Student: How does a binder grip a helical surface where small alanines and larger hydrophobic side chains lie among charged glutamates? That is the problem posed by this target, a plasmid stabilization system protein from Alphaproteobacteria.

Target sequence: MAFRLTPQAEMDIEEIASFIAVDSPSAAAGWYEKMLRRCRRLGEMPGLGVSRPEVRGGLRSLAAGNSLILYRQAADGAAEIVRVVHGARKWQDLLDG

Starting minibinder, 75 residues: ETIEEIIEGLEGAISHLEYHIREWRRVLRYYQSRGDGNEDMIAYIRRRIRELKKLARTFERALRREREELARARA

Folding the sequences together gives this model.
């Protein structure tokens, strides 16, 4: 596979899916599978996202519906998913504190 | 989305969660085998596994419901 998730990104995805599942398990699974497909696509085409040097050198972002995927291209060429943020949450605060 | 697409999504999500649970169990066994000093890491990993299993059970229940709906639609 041309992508991998950091531990924090895996937690982000699980927490978002669990949040959605409170109201609709089917919607949560759909979101989860669409998110993984987008991560795979970033592994295939790392240039799809927008460079975010103002946050961190090498960091990129891709909007995915109401979610934002923060990632970088690792030295081995894989897309490394660093964070996933859901909704209107300010993701800059999650990275810079 | 069709019932079939919903079922495929649930099946894929469950498979991915099961893979990840297996990976966390491997990491858990590693830290358990190292002896004292890893109690916080072990507790963290156990919590991660619990949450993943809870989500997987939620998806499995939904999958059963959707399969029953599909069977009724085809009867």
């Amino acid at each position: 596979m041309a992508f991998r998730l950091t531990p924090q990104a895996e937690m982000d995805i699980e927490e978002i899916a669990s949040f959605i599942a409170v109201d609709s398990p089917s919607a949560a699974a759909g979101w989860y599978e669409k998110m993984l497909r987008r991560c795979r696509r970033l592994g295939e085409m790392p240039g799809l996202g927008v460079s975010r040097p103002e946050v961190r050198g090498g960091l990129r972002s891709l909007a995915a519906g109401n979610s934002l995927i923060l990632y970088r291209q690792a030295a081995d060429g894989a897309a490394e998913i660093v964070r996933v943020v859901h909704g209107a949450r300010k993701w800059q605060d999650l990275l810079d504190g | 989305e069709t019932i079939e697409e919903i079922i495929e999504g649930l099946e894929g999500a469950i498979s991915h969660l099961e893979y990840h649970i297996r990976e966390w169990r491997r990491v858990l066994r590693y830290y358990q085998s190292r002896g004292d000093g890893n109690e916080d890491m072990i507790a963290y990993i156990r919590r991660r596994i619990r949450e993943l299993k809870k989500l997987a059970r939620t998806f499995e229940r939904a999958l059963r419901r959707e399969r029953e709906e599909l069977a009724r639609a085809r009867a």

Tutor: All structures and binding outcomes here are computed, with nothing measured experimentally. Initially, the binder's first helix lays Leu10, Ala13, His16 and Leu17 across target Ala29, Tyr32 and Leu36. Its second helix runs from target Met11 to the patch around Pro25, Ala28 and Ala29. Binder Arg48 forms a salt bridge with target Glu14, which also lies near binder Glu51. Each round mutates the parent, meaning the best design so far.

Student: If L17Q+E51R+E66N were built, would it bind better than the starting design?

Tutor: Probably not; it is predicted to fall short. Arg51 could relieve repulsion with target Glu14, but Gln17 puts a polar amide where leucine rests against target Tyr32. Binder Glu66 has no stable contact to lose. The variant cannot be placed reliably, so blaming the lost leucine is only an inference.

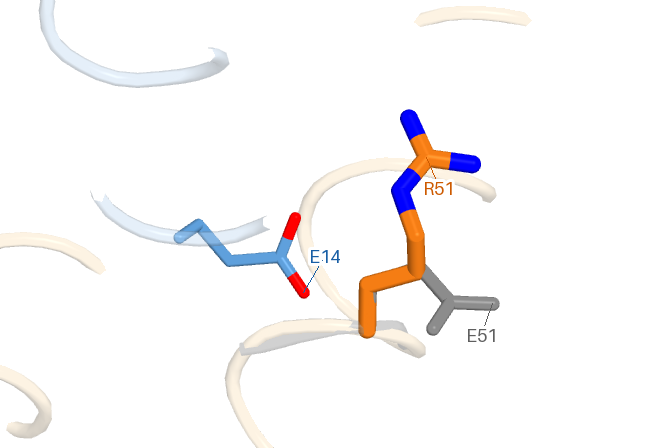
E51R near target Glu14, with the old side chain gray, the new one orange and target residues blue. In every panel, a dashed line is a polar contact in that particular model; the text counts only contacts that most of the models share.

Student: Which way does binding move with I6Q+G9D?

Tutor: Sharply upward in the prediction, making this the parent. On the first helix, Ile6 and Gly9 only graze the target, whereas Gln6 settles against target Ser26 and Asp9 against Ala29 and Gly30. Replacing glycine may also steady the helix, though neither mutation can be credited alone.

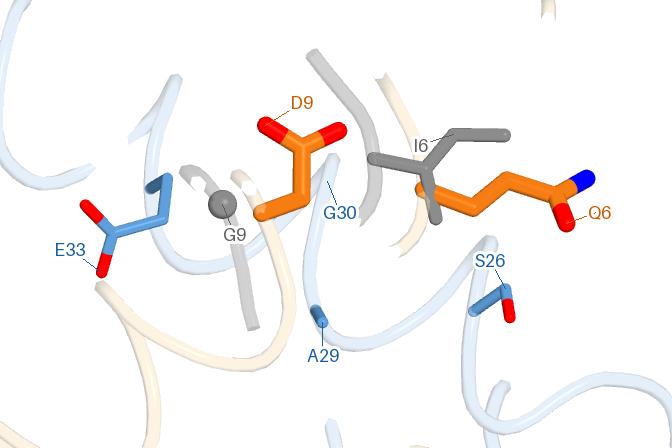
G9D and I6Q with target Ser26, Ala29, Gly30 and Glu33.

Student: Can T58W+F59I+R65M be considered beneficial?

Tutor: No, it is predicted to be highly detrimental. In the parent's second helix, Thr58 meets target Pro25, Arg65 brushes it, and Phe59 covers Pro25, Ala28 and Ala29. No dependable binding arrangement emerges for the variant. Isoleucine may cover that patch poorly, or tryptophan may crowd it.

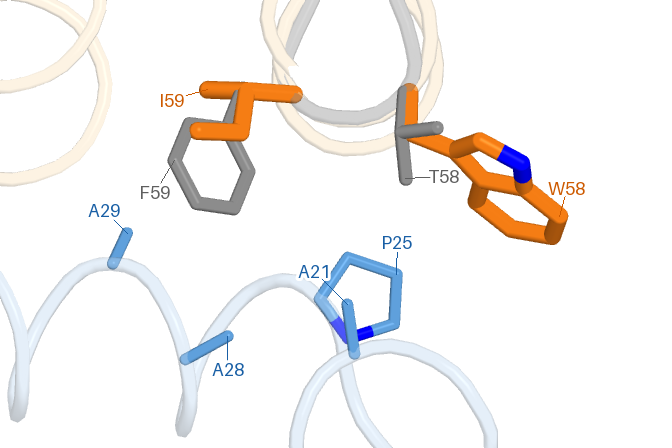
F59I and T58W with target Ala21, Pro25, Ala28 and Ala29.

Student: Would G12Y+L52I+E66I beat the parent?

Tutor: Probably not; they are predicted to be even, so the parent stays. Gly12 hardly reaches target Glu33, while Tyr12 lies against Glu33 and Leu36 and hydrogen-bonds to Arg40. Other hydrogen bonds appear, but binder Ala13 and His16 lose theirs to target Glu33, perhaps cancelling the gains. Both isoleucines keep their predecessors' contacts.

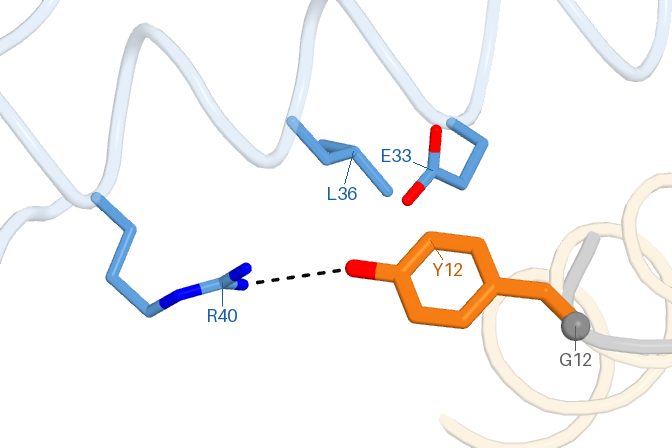
G12Y with target Glu33, Leu36 and Arg40.

Student: In what direction does D9A+E66I take binding?

Tutor: Downward, by prediction. Ala9 still meets target Ala29 but loses Gly30, and Ile66 gives up a faint contact with target Ser26. Since E66I also appears in the preceding tie, losing the aspartate is the likelier cause.

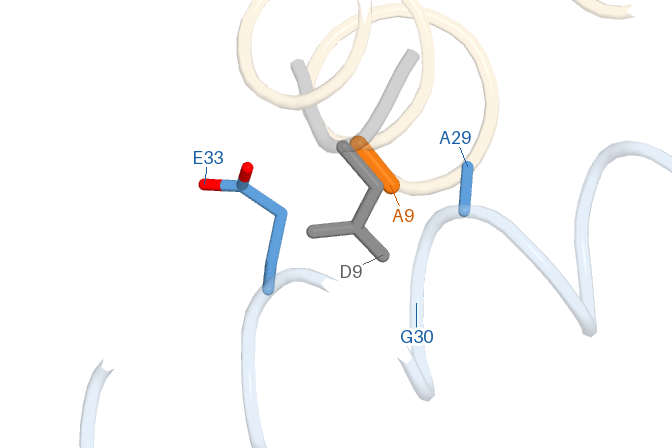
D9A with target Ala29, Gly30 and Glu33.

Student: Does W24Y+E51Y+E66S help engage the target?

Tutor: No, it is expected to hurt. Tyr24 keeps tryptophan's hydrogen bond to target Glu10 but loses its packing, and Ser66 falls away from target Ser26. Tyr51 replaces a repulsion with packing against target Glu14 and hydrogen bonds to its backbone and to Ser18. Those gains look attractive, so the contacts do not readily explain the decline.

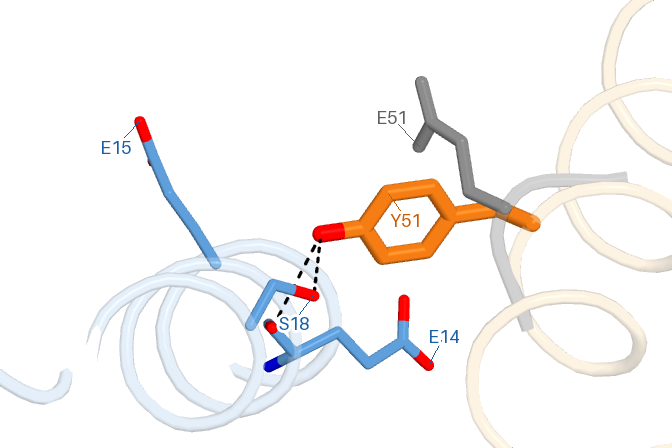
E51Y with target Glu14, Glu15 and Ser18.

Student: Would a G12D+H16S variant outdo the parent?

Tutor: Probably not; its predicted binding falls far short. Asp12 presses against target Glu33, which glycine only skims. Ser16 retains histidine's contacts with target Tyr32 and Glu33 but loses Leu36, while binder Ala13 loses Tyr32. Reduced hydrophobic coverage, with nothing to replace it, may be the cost.

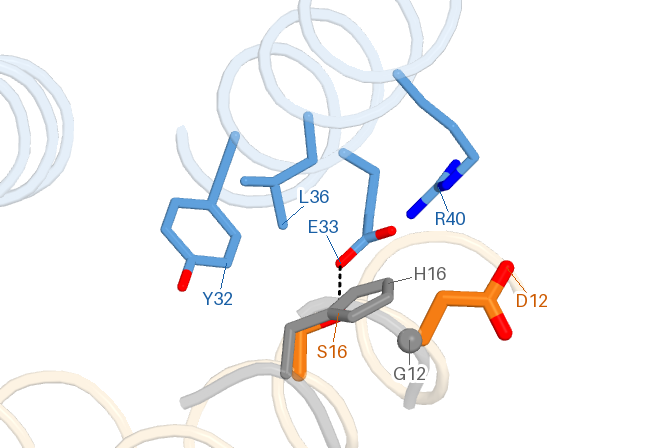
H16S and G12D with target Tyr32, Glu33, Leu36 and Arg40.

Student: How does binding shift with E51Y+F59W?

Tutor: Steeply downward in the prediction, with no trustworthy placement. Tyr51 removes a negative charge beside target Glu14, while Trp59 enlarges the ring over target Pro25, Ala28 and Ala29. That snug patch may lack room for tryptophan, although E51Y also features in an earlier loss.

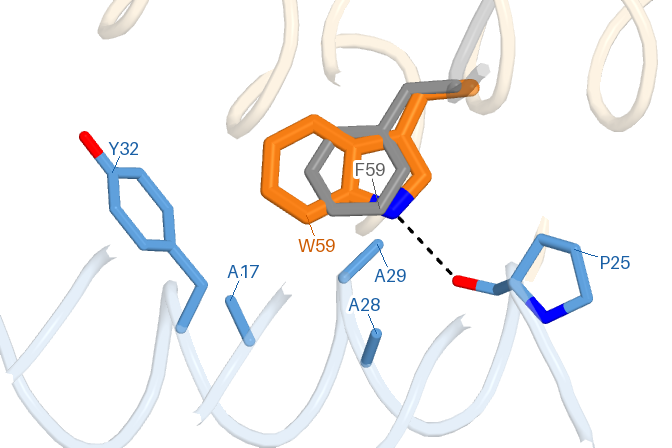
F59W with target Ala17, Pro25, Ala28, Ala29 and Tyr32.

Student: Is L52V+F59Y good for engagement?

Tutor: No, the computed effect is severely harmful, and the new contacts are uncertain. Valine shortens the side chain lying against target Glu14 and favors helices less than leucine. Tyrosine adds a hydroxyl at the proline and alanine patch, where it might be buried without a partner.

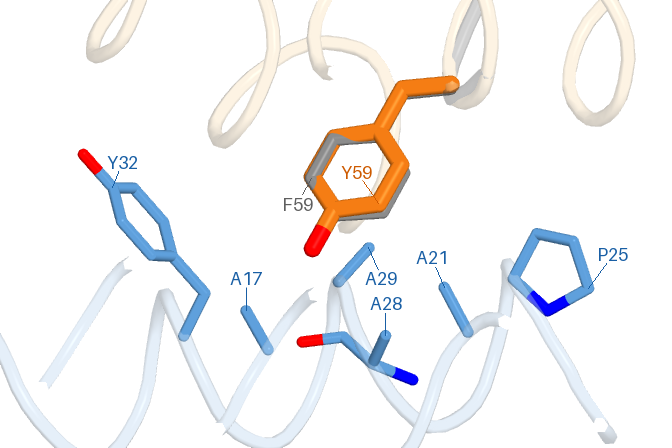
F59Y with target Pro25, Ala28, Ala29 and their neighbors.

Student: If H16S+H20F+E51A were made, would it surpass the parent?

Tutor: Most likely, yes; predicted binding improves, and it becomes the parent. Ser16 keeps only the hydrogen bond to target Glu33, but Phe20 now covers target Leu5 and Leu36, where His20 made only glancing contacts nearby. That may explain why serine is affordable this time. Ala51 rests against target Glu14 without glutamate's repulsion, and binder Tyr44 regains target Met11. The individual contributions remain unresolved.

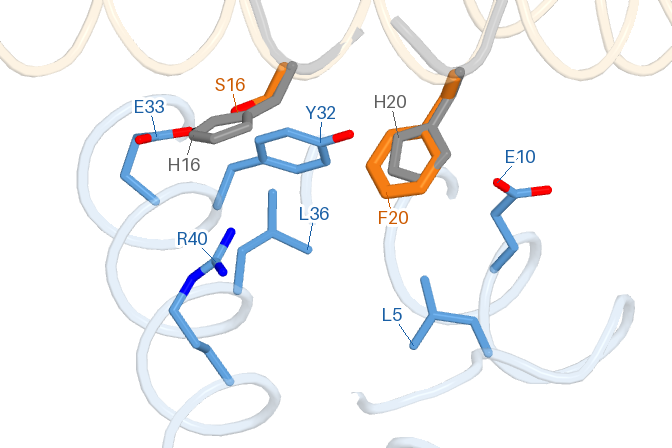
H16S and H20F with target Leu5, Tyr32, Glu33, Leu36 and their neighbors.

Student: Does G12D+T58I+E66K move binding up or down?

Tutor: Neither, by prediction, so the parent stays. Ile58 meets target Pro25 as threonine does. Asp12 gains contact with target Glu33 but brings like charges together, and Lys66 loses Glu66's hydrogen bond to target Ser26. G12D is therefore tolerable in this setting.

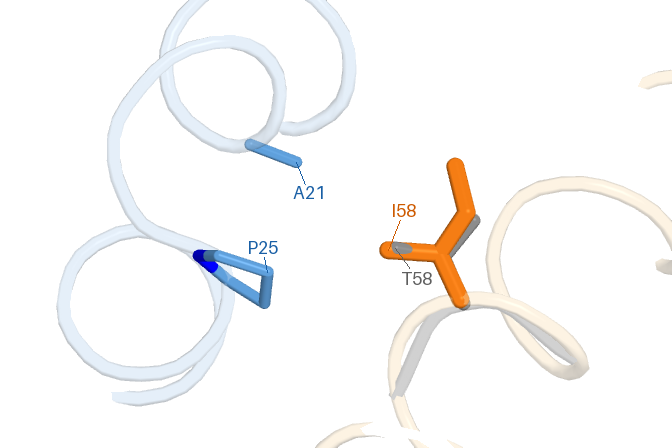
T58I with target Ala21 and Pro25.

Student: Can D9Q+A13N+F20I be counted as helpful?

Tutor: No, it is predicted to do great harm, and the variant has no reliable pose. The mutations alter binder Asp9 against target Ala29 and Gly30, Ala13 against Ala29, and Phe20 against Leu5 and Leu36. Asparagine may crowd the close approach between helices, and isoleucine may lack the ring's reach.

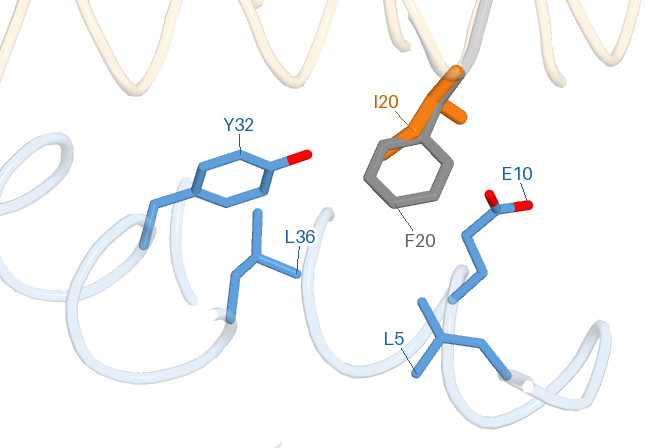
F20I with target Leu5, Glu10, Tyr32 and Leu36.

Student: Would L17G+L55K+R65V bind better than the parent?

Tutor: Probably not; it is expected to trail badly. Gly17 removes the side chain against target Tyr32, and Lys55 puts a charge where leucine covers target Ala17. Either seems costlier than losing Arg65's light touch on target Pro25, but there is no dependable structure to confirm this.

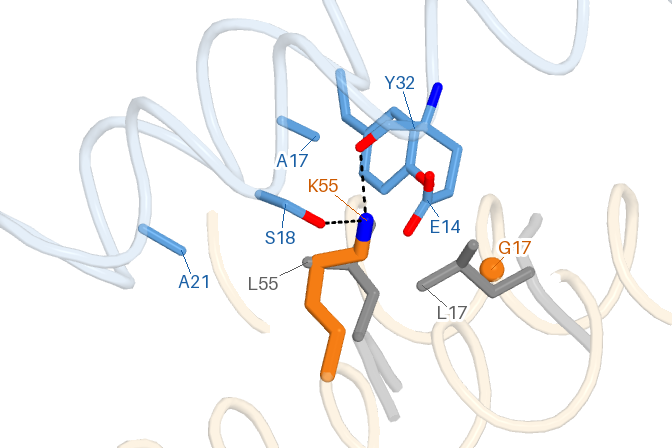
L55K and L17G with target Glu14, Ala17, Ser18, Ala21 and Tyr32.

Student: Which direction does Q6E+Y44F+A51D send binding?

Tutor: No real change is predicted, and the parent is retained. Glu6 and Phe44 preserve the packing against target Ser26 and Met11, respectively. Asp51 restores a negative charge near target Glu14, suggesting that this repulsion is not decisive.

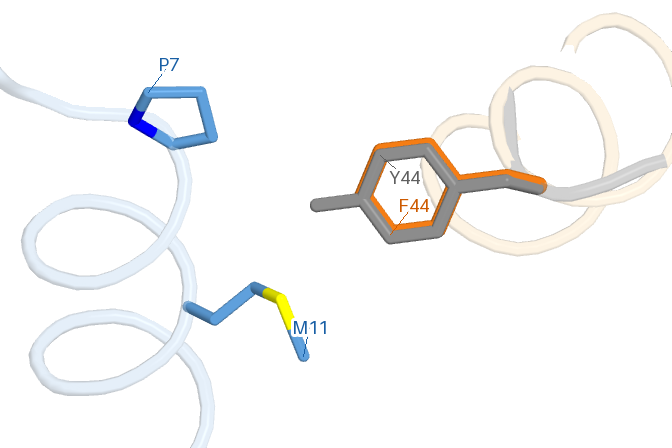
Y44F with target Pro7 and Met11.

Student: Does L10Y+A51L+L55S benefit binding?

Tutor: No, modelled binding suffers greatly, and the placement is unresolved. Tyr10 adds bulk where leucine meets target Ala29, Leu51 enlarges the side chain beside target Glu14, and Ser55 withdraws hydrophobic cover from target Ala17. Crowding and lost packing are both plausible.

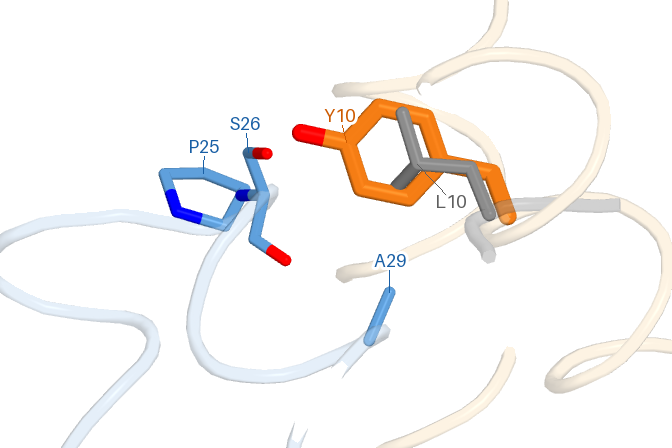
L10Y with target Pro25, Ser26 and Ala29.

Student: Would E66K+E68A come out ahead of the parent?

Tutor: Probably not; the prediction is a tie, and the parent stands. Lys66 trades a hydrogen bond to target Ser26 for a slight touch, and binder position 68 has no lasting contact either way. That hydrogen bond appears dispensable.

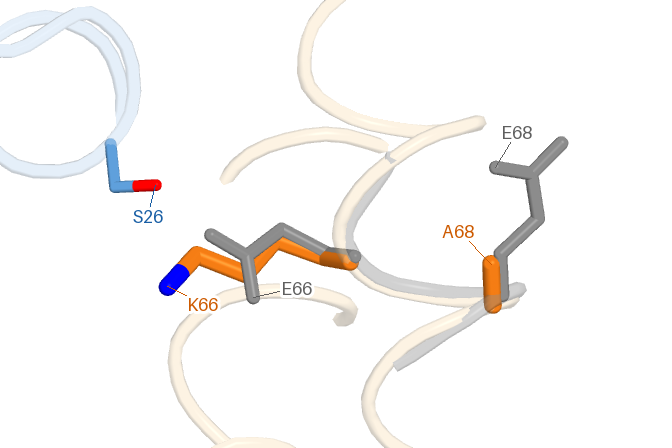
E66K and E68A with target Ser26.

Student: Where does binding go with L55I+F59L?

Tutor: Far downward, according to the prediction. The parent's side chains cover target Ala17, Pro25, Ala28 and Ala29, while the variant finds no convincing fit. Both replacements remain hydrophobic, so shape probably matters here as well as oiliness.

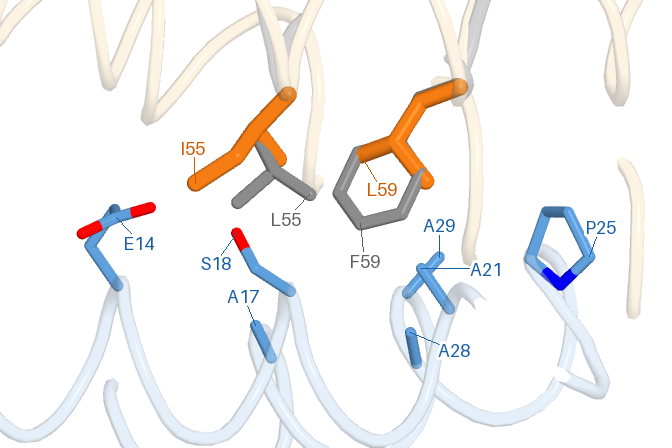
F59L and L55I with target Ala17, Pro25, Ala28, Ala29 and their neighbors.

Student: Is A13G+Y44Q an advantage?

Tutor: No, it is predicted to be inconsequential, and it is not kept. Gly13 loses packing against target Ala29 but retains the backbone hydrogen bond to Glu33. Gln44 lets go of target Met11. Binder Leu10 gains contact with target Ser26, possibly compensating.

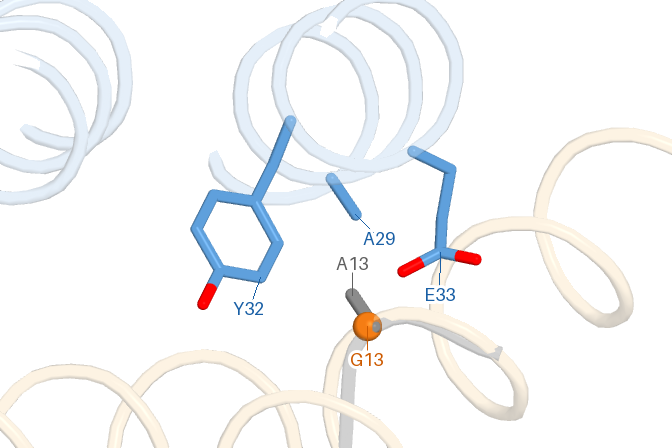
A13G with target Ala29, Tyr32 and Glu33.

Student: Which design is best overall?

Tutor: The one carrying I6Q+G9D+H16S+H20F+E51A. It is predicted to bind far better than the start, with a confidently modelled interface.

Its sequence: ETIEEQIEDLEGAISSLEYFIREWRRVLRYYQSRGDGNEDMIAYIRRRIRALKKLARTFERALRREREELARARA

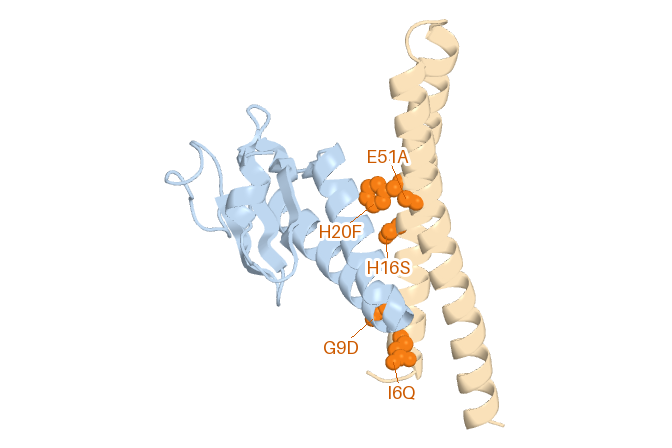
The whole final complex, with the target pale blue, the binder pale orange and side chains that differ from the start as orange spheres.

Student: So what does this target want from a binder?

Tutor: The predictions favor closely fitted hydrophobic cover from both helices. On the second, that means Phe59 over target Pro25, Ala28 and Ala29, and Leu55 against target Ala17. Every variant changing either fares far worse, although always alongside other mutations. On the first, they favor Leu10 against target Ala29, Leu17 against Tyr32, and Phe20 across Leu5 and Leu36, accompanied by a small polar Ser16 bonding to target Glu33. Near target Ser26 and Gly30, they favor glutamine or glutamate at binder position 6 and aspartate at 9.

Binder positions 12, 44 and 66 appear more forgiving, and Arg48's salt bridge remains untested. The predictions argue for keeping position 13 small, and against resizing Phe59, making Leu17 or Leu55 polar, or leaving target Leu36 uncovered. Extra hydrogen bonds alone do not ensure better predicted binding.